Biochemist: The target is bacterial aspartate ammonia-lyase, possibly just one domain of it: MKISSNLTGIAGAHYVSAILSQKGFIAMLTSRNTKGIDILVSSENSFKSVGIQIKANRDSRRKGWLLSKKDENIESENLIYCFVNLKANELPDVYIVPSQLVAKTLKEEYQIWLNTPGKKGQARNDNPMRMFFANDEQLNKWEIIENLII

The starting binder is a nanobody, with both chains numbered sequentially: QVQLVESGGGSVQAGGSLRLSCVASGDTRYILAFGWFRQAPGKEREGVAALLHYLGKTYYADSVKGRFTVSLDNAKNTVYLQMNSLKPEDTALYYCAASNVYSLSKLDPSKAKYWGQGTQVTVSA

This is the structural model for those sequences.
């Protein structure tokens, strides 16, 4: 079945929201993406909140998600990325990553790419595209969100 | 893979200060917490302080609150333990620890994934 990129993002956000609600958090899906936050999370016993940015893909073999240069500059203690890999006949994988780690990873890996000639020896040109590749150490690390709220 | 090397231990009179250093080498991106633990002769290893990587929160054992401060220098990949107003009961072998889980903040040594070799701190009366 072929599914649009809009539906992929919607599915990722709903899946993460459902898990957070099952764990006892107040998870509110935002209807507007102008702030770069897809879910606001809090608890009944705290006034603290965490912003969640959802990045979803389907059946990625390399666990890679498209980001941009501006993600290198988003370093908030209260912003967490959830990278969601939606799978056809299995439950999605969710990688939970602090925005500071995303920013650091993007900066370092882009600089390596920029300084590494192409396969034909060509120099690299600056561009706004970034790719984030998840590590299995980041899978299902929901405690990151918990430690921010409690 | 992460390696931790402590330094800065030594002997000091009660009331004095020491600063321990722990240099982390390898890929520390996936380390979520750093901690300091100590073990006195004949006692079990106990948690002293912890710091959540990226989030900046710090946690302390009640016996050291207000006297010890844990910090991280990201540029040097170095975790510090500043120990002030030292008491003879602070005498112990001090270990740096790192973990891929934030629950190291509960000062539970079973949550540590990597350990350093330890550095001796001796506080004389």
């Amino acid at each position: 079945m072929k599914i649009s990129s809009n539906l992929t993002g919607i599915a990722g956000a709903h899946y993460v929201s459902a898990i957070l609600s099952q764990k006892g958090f107040i998870a509110m899906l935002t209807s507007r993406n102008t702030k770069g936050i897809d879910i606001l999370v809090s608890s009944e016993n705290s006034f603290k909140s965490v912003g969640i940015q959802i990045k979803a893909n389907r059946d990625s073999r390399r666990k890679g998600w498209l980001l941009s240069k501006k993600d290198e500059n988003i370093e908030s203690e209260n912003l967490i990325y959830c990278f969601v890999n939606l799978k056809a006949n299995e439950l999605p994988d969710v990688y939970i990553v602090p925005s500071q780690l995303v920013a650091k990873t993007l900066k370092e890996e882009y600089q390596i790419w920029l300084n590494t000639p192409g396969k034909k020896g060509q120099a690299r040109n600056d561009n706004p595209m970034r790719m984030f590749f998840a590590n299995d150490e980041q899978l299902n690390k929901w405690e990151i969100i918990e430690n921010l709220i409690i | 893979q992460v390696q931790l090397v402590e330094s800065g231990g030594g002997s000091v009179q009660a009331g004095g200060s020491l600063r321990l250093s722990c240099v982390a080498s390898g890929d520390t991106r996936y380390i979520l917490a750093f901690g300091w633990f100590r073990q006195a002769p004949g006692k079990e290893r106990e948690g002293v302080a912890a710091l959540l990587h990226y989030l900046g929160k710090t946690y302390y054992a009640d016996s050291v609150k207000g006297r010890f401060t844990v910090s991280l220098d990201n540029a040097k990949n170095t975790v510090y333990l500043q120990m002030n107003s030292l008491k003879p009961e602070d005498t112990a072998l001090y270990y740096c620890a790192a973990s891929n889980v934030y629950s190291l903040s509960k000062l539970d040594p079973s949550k540590a994934k990597y350990w350093g070799q330890g550095t001796q701190v001796t506080v004389s009366a």

Structural biologist: Every structure and binding outcome here is a computed prediction, not a measurement.

Biochemist: I only have budget for variants that improve binding. Does S105D, in the binder's CDR3 loop, qualify?

Structural biologist: It doesn't; predicted binding goes down. S105 only grazes the target's N147, and with aspartate the binder has no reliable placement. A negative charge may be unwelcome here, though so faint a contact explains little.

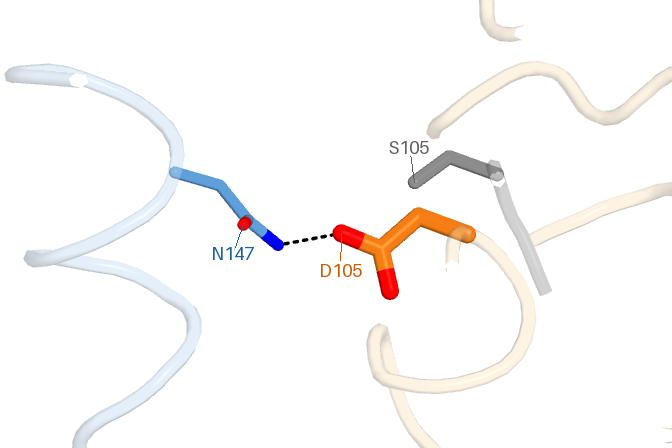
S105D beside the target's N147, with the old side chain gray, the new one orange and target residues blue. Each close-up shows one of several predicted models, with close polar atoms joined by dashes; a bond that most other predictions lack is treated as absent in the text.

Biochemist: Is R29K in CDR1, together with Y54M in CDR2, a favorable change?

Structural biologist: No, it is predicted to be unfavorable. R29 forms a salt bridge with the target's E109, while Y54 rests against its P98, Q100 and L101 and makes a backbone hydrogen bond to Q100. The variant's pose is uncertain. Lysine's shorter reach or the missing aromatic ring could be responsible.

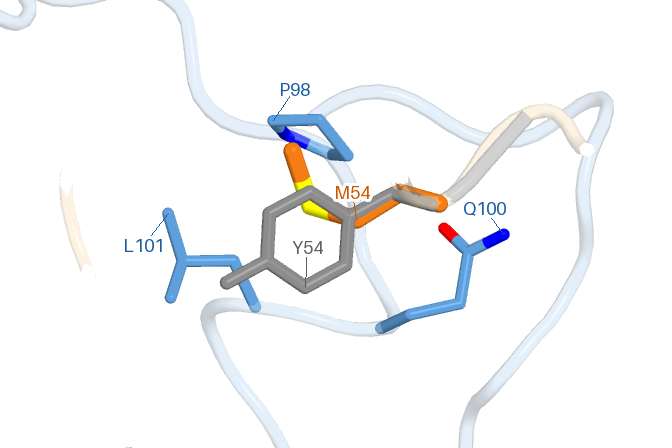
Y54M laid onto the earlier pose, near the target's P98, Q100 and L101.

Biochemist: I'm deciding whether to order Y59F, in CDR2. Does it bind better or worse than the running best?

Structural biologist: Neither; the prediction is about the same. Both rings just brush the target's N147, suggesting the hydroxyl contributes little. Elsewhere, the binder's L32 loses contact with the target's I144. The starting design remains the running best.

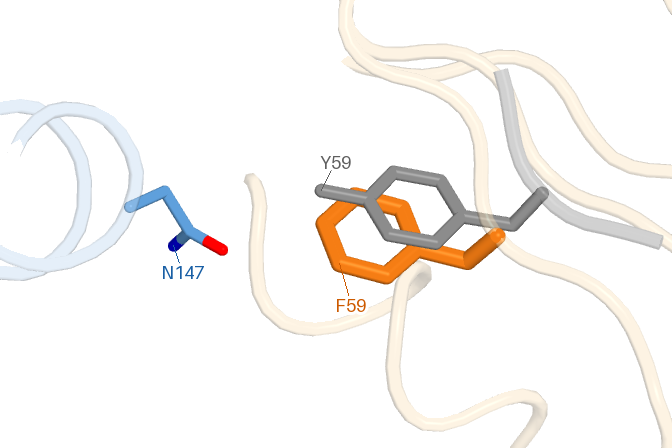
Y59F beside the target's N147.

Biochemist: Say whether Y102R, in CDR3, raises binding.

Structural biologist: It doesn't; it lowers predicted binding. Y102 lies against the target's E143 and I144, with a backbone hydrogen bond to E143. Arginine yields no dependable pose despite that nearby acid, so the tyrosine ring probably fits this partly hydrophobic surface better than a flexible, charged chain.

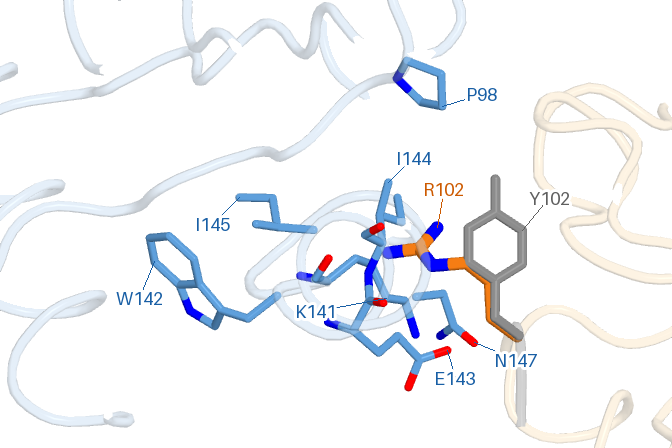
Y102R laid onto the earlier pose, among target residues including P98, E143, I144 and N147.

Biochemist: How does binding shift, if at all, with Y30H in CDR1?

Structural biologist: It shifts downward in the prediction. Y30 covers the target's N135, E137 and Q138, and the histidine variant cannot be placed with confidence. The smaller ring may cover too little of this polar patch.

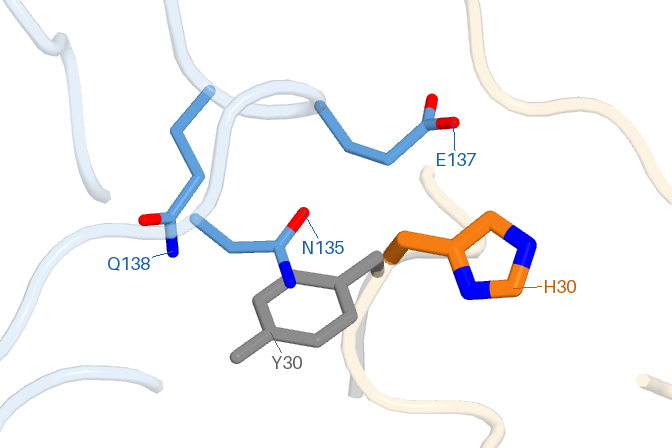
Y30H laid onto the earlier pose, near the target's N135, E137 and Q138.

Biochemist: Does Y30T, combined with L55R in CDR2, earn a place in my budget?

Structural biologist: It doesn't; computed binding goes down. Threonine removes the ring from that same patch, and arginine puts a charge where L55 makes hydrophobic contact with the target's L148. No clear pose emerges, and either replacement could be the cause.

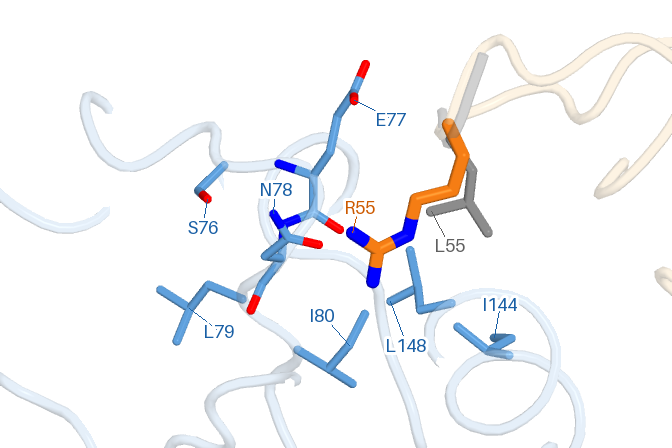
L55R laid onto the earlier pose, among target residues including E77, I80, I144 and L148.

Biochemist: Would R29F be favorable for binding?

Structural biologist: No, the model finds it unfavorable. Phenylalanine cannot reproduce R29's salt bridge to the target's E109, and the placement becomes unreliable. This acidic stretch of helix seems to prefer a positive partner.

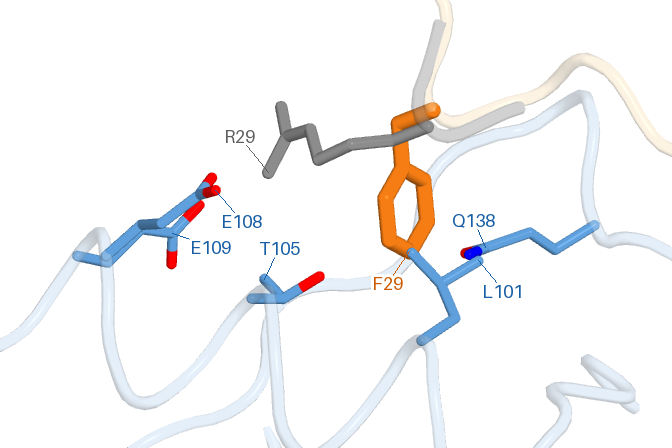
R29F laid onto the earlier pose, near the target's L101, T105, E108, E109 and Q138.

Biochemist: If I order K57Q, in CDR2, should I expect better or worse binding?

Structural biologist: Worse; predicted binding drops. K57 hydrogen-bonds to the backbone of the target's N147 but sits near a like charge, the target's K48. Glutamine would remove that repulsion, yet gives no convincing pose. The positive charge may do more good than harm.

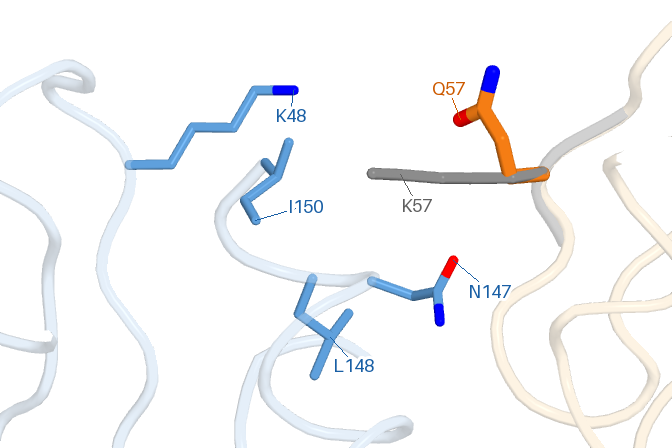
K57Q laid onto the earlier pose, near the target's K48, N147, L148 and I150.

Biochemist: Tell me whether K57R raises binding.

Structural biologist: It does, by a large predicted margin. Arginine trades lysine's contacts for a salt bridge with the target's E77, and the pose shifts. The binder's R29 gains a salt bridge to the target's E108 and contacts with K104 and T105. Meanwhile, the binder's L52 leaves the target's N147, and Y54 loses its P98 contact and Q100 hydrogen bond. Arginine's longer reach plausibly supports a better seating overall. This becomes the running best.

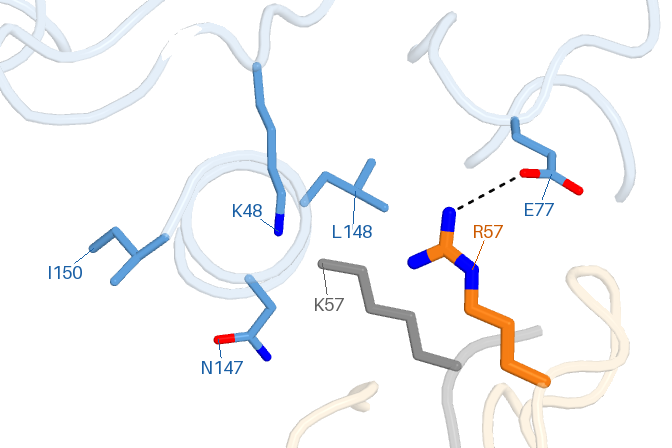
K57R among the target's K48, E77, N147, L148 and I150.

Biochemist: Which way, if any, does binding shift with L55V and S105K together?

Structural biologist: Upward, in the prediction. L55 touches the target's E77 in the current pose, whereas valine touches both E77 and L148. S105 has no stable partner, but lysine lies along the target's N147 and hydrogen-bonds to the backbones of N147 and I150, as suits an amine on a long chain.

Elsewhere, the binder's Y54 regains its Q100 hydrogen bond, R29 swaps the target's K104 for L101, Y30 swaps E137 for Q138, and the binder's K113 leaves E137. Neither replacement can take sole credit, and both join the running best.

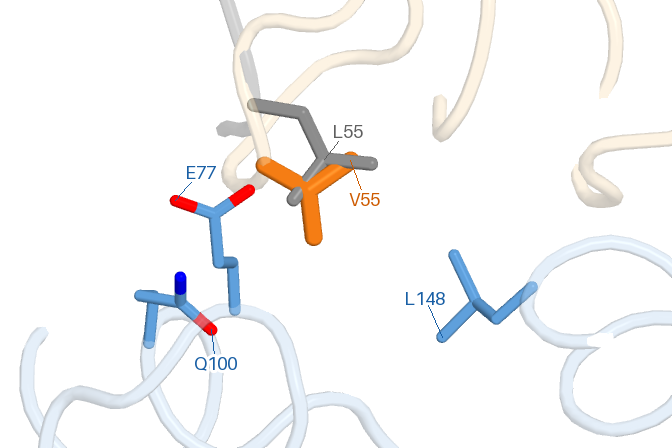
L55V near the target's E77, Q100 and L148.

Biochemist: Does R57W with K105S qualify for my budget?

Structural biologist: It doesn't; predicted binding goes down sharply. In the running best, R57 sits near the target's K48, hydrogen-bonds to N78 and the L148 backbone, and leans on L148. Tryptophan is unlikely to reproduce that network, and serine is probably too short for K105's hydrogen bonds. With both changed, no trustworthy pose remains.

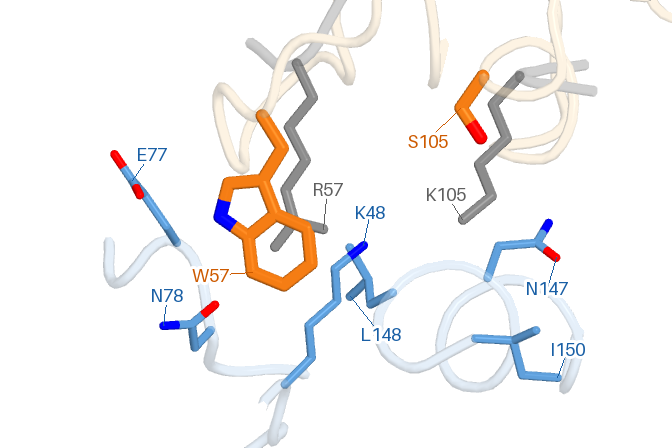
R57W and K105S with the target's K48, E77, N78, N147, L148 and I150.

Biochemist: Is Y54D, paired with S103N in CDR3, favorable?

Structural biologist: No, it is predicted to be strongly unfavorable, with an unresolved pose. Aspartate puts a small charged group where Y54's ring meets the target's Q100 and L101, while S103 only skims the target's N147. I suspect the lost ring, but this trial cannot separate the two.

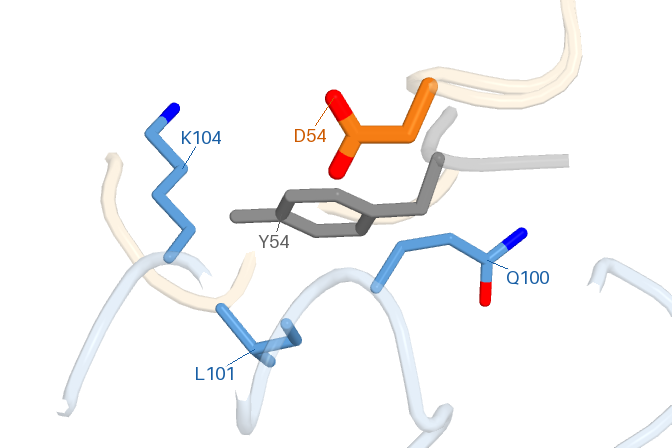
Y54D near the target's Q100, L101 and K104.

Biochemist: I'm considering ordering Y102W. Is it better or worse than the running best?

Structural biologist: Worse; modelled binding drops. Y102 now nestles among the target's P98, I144, N147 and L148. Tryptophan keeps them all and adds I80, and the binder's S103 gains a hydrogen bond to N147. However, R57 loses its hydrogen bonds to the target's N78 and L148 backbone. The bigger ring may buy local contact at the expense of a neighboring anchor.

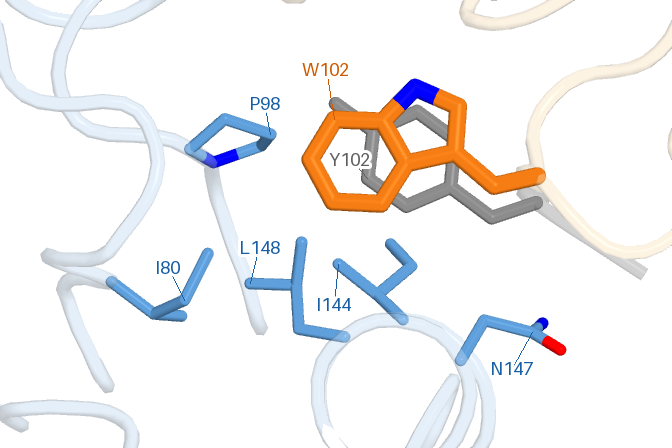
Y102W among the target's I80, P98, I144, N147 and L148.

Biochemist: Say whether Y102T with S103D raises binding.

Structural biologist: It doesn't; the pair lowers predicted binding. Threonine touches the target's E143 and hydrogen-bonds to E143 and N147, but gives up tyrosine's hydrophobic contacts with P98, I144 and L148. Aspartate at 103 finds no lasting partner.

The binder's Y30, L52 and Y54 gain contacts with the target's E137, N147 and P98, respectively, while R29 loses its E108 salt bridge, L32 leaves P98 and V55 leaves E77. The gains apparently fail to cover the losses.

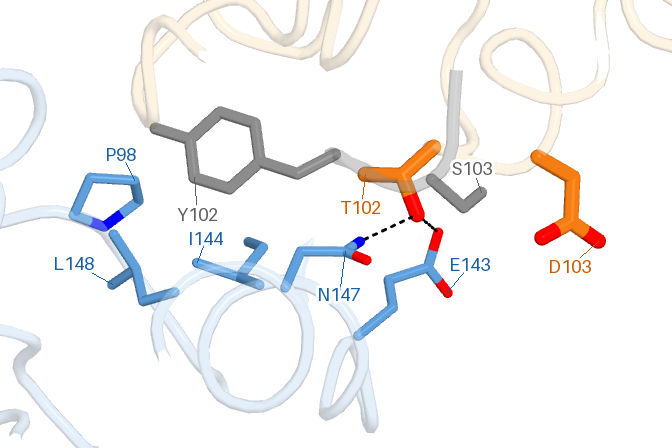
Y102T and S103D near the target's P98, E143, I144, N147 and L148.

Biochemist: How, if at all, does Y30E with N100D in CDR3 shift binding?

Structural biologist: Far downward, by the prediction. Y30 lies against the target's L101, N135 and Q138, and the binder's N100 hydrogen-bonds to the side chain and backbone of the target's E137. The variant has no well-defined pose. Two new acids near E137 probably meet repulsion, besides costing the ring.

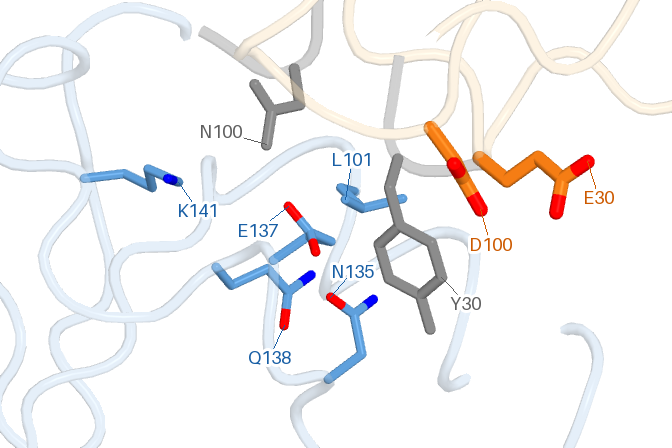
Y30E and N100D near the target's L101, N135, E137, Q138 and K141.

Biochemist: Does R29Q with Y30E qualify as an improvement?

Structural biologist: It doesn't; computed binding falls steeply, and the placement is uncertain. R29 runs along the target's L101 and T105 and forms salt bridges with E108 and E109, which neutral glutamine cannot do. Y30E again replaces a ring with an acid on an acidic face. Their shares of the loss are unknown.

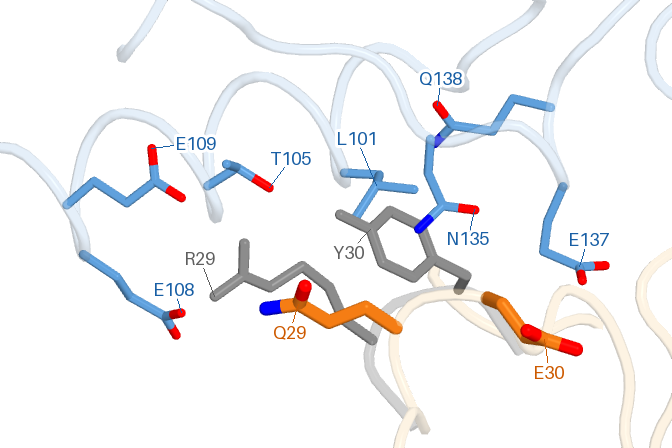
R29Q and Y30E laid onto the earlier pose, near target residues including E108, E109, N135 and E137.

Biochemist: Is the reversal R57K favorable?

Structural biologist: No, it is predicted to be unfavorable. Lysine only grazes the target's E77, giving up arginine's hydrogen bonds to N78 and L148, and the binder's Y102 loses contact with the target's N147. Since the charge is unchanged, arginine's reach and multiple hydrogen-bond donors are probably what matter.

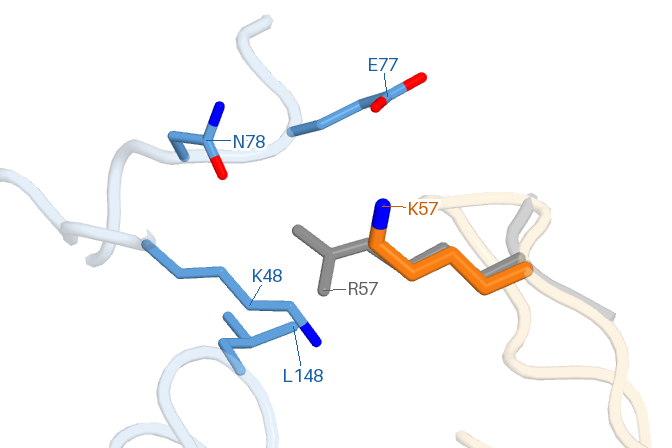
R57K near the target's K48, E77, N78 and L148.

Biochemist: If I order S103A, does it bind better or worse than the running best?

Structural biologist: Better; predicted binding improves. Serine makes only glancing contact with the target's N147, whereas alanine's backbone hydrogen-bonds to E143. The binder's N100 gains a backbone hydrogen bond to the target's K141, though L32 and Y102 both leave P98. Alanine's methyl cannot hydrogen-bond, so the benefit probably comes from how the loop settles. This replacement is kept.

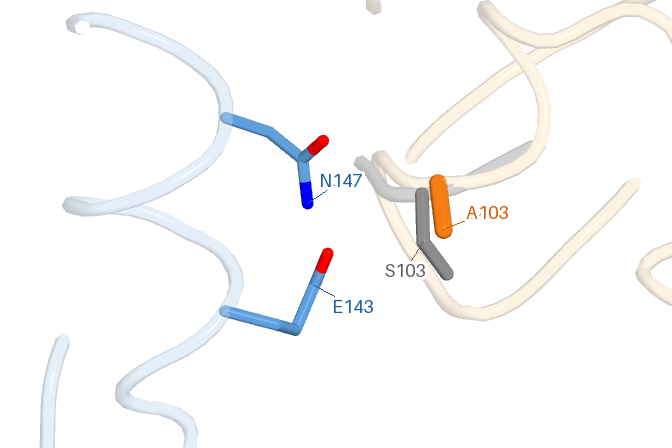
S103A near the target's E143 and N147.

Biochemist: Which design is best overall?

Structural biologist: The one carrying L55V, K57R, S103A and S105K. It is predicted to bind far better than the start, with a confidently modelled interface: QVQLVESGGGSVQAGGSLRLSCVASGDTRYILAFGWFRQAPGKEREGVAALLHYVGRTYYADSVKGRFTVSLDNAKNTVYLQMNSLKPEDTALYYCAASNVYALKKLDPSKAKYWGQGTQVTVSA

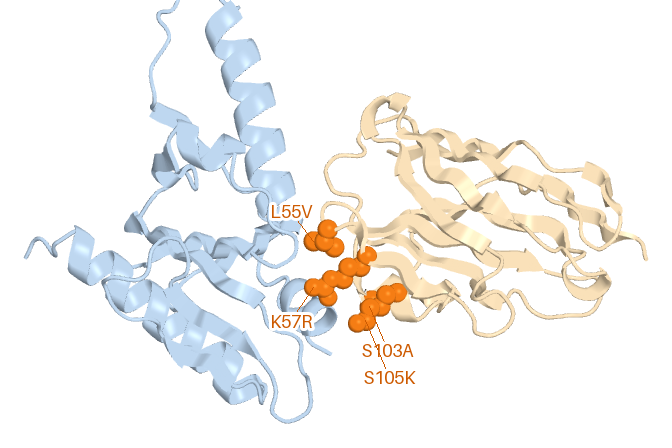
The whole final complex, with the target pale blue, the binder pale orange and side chains that differ from the start as orange spheres.

Biochemist: What does this target want from a binder?

Structural biologist: The predictions favor arginine at binder position 29, pairing with the target's E108 and E109, and at 57, hydrogen-bonding to N78 and the L148 backbone. They favor tyrosine at 30 against N135 and E137, at 54 against Q100 and L101, and at 102 against I144, N147 and L148.

CDR3 does well with alanine at 103 and with backbone hydrogen bonds from positions 100, 102 and 103 to the target's K141 and E143. Valine at 55 and lysine at 105 are favored as a pair, meeting the target around N147, L148 and I150. The binder's L32 on I144 and V101 on E143 add packing, though neither is tested by replacement.

The predictions argue against adding acids, since every variant with a new aspartate or glutamate fares worse, albeit mostly alongside another replacement. They also discourage treating lysine as equivalent to arginine at 57, shrinking the interface tyrosines, or enlarging 102 to tryptophan, where extra contact comes with lost hydrogen bonds nearby.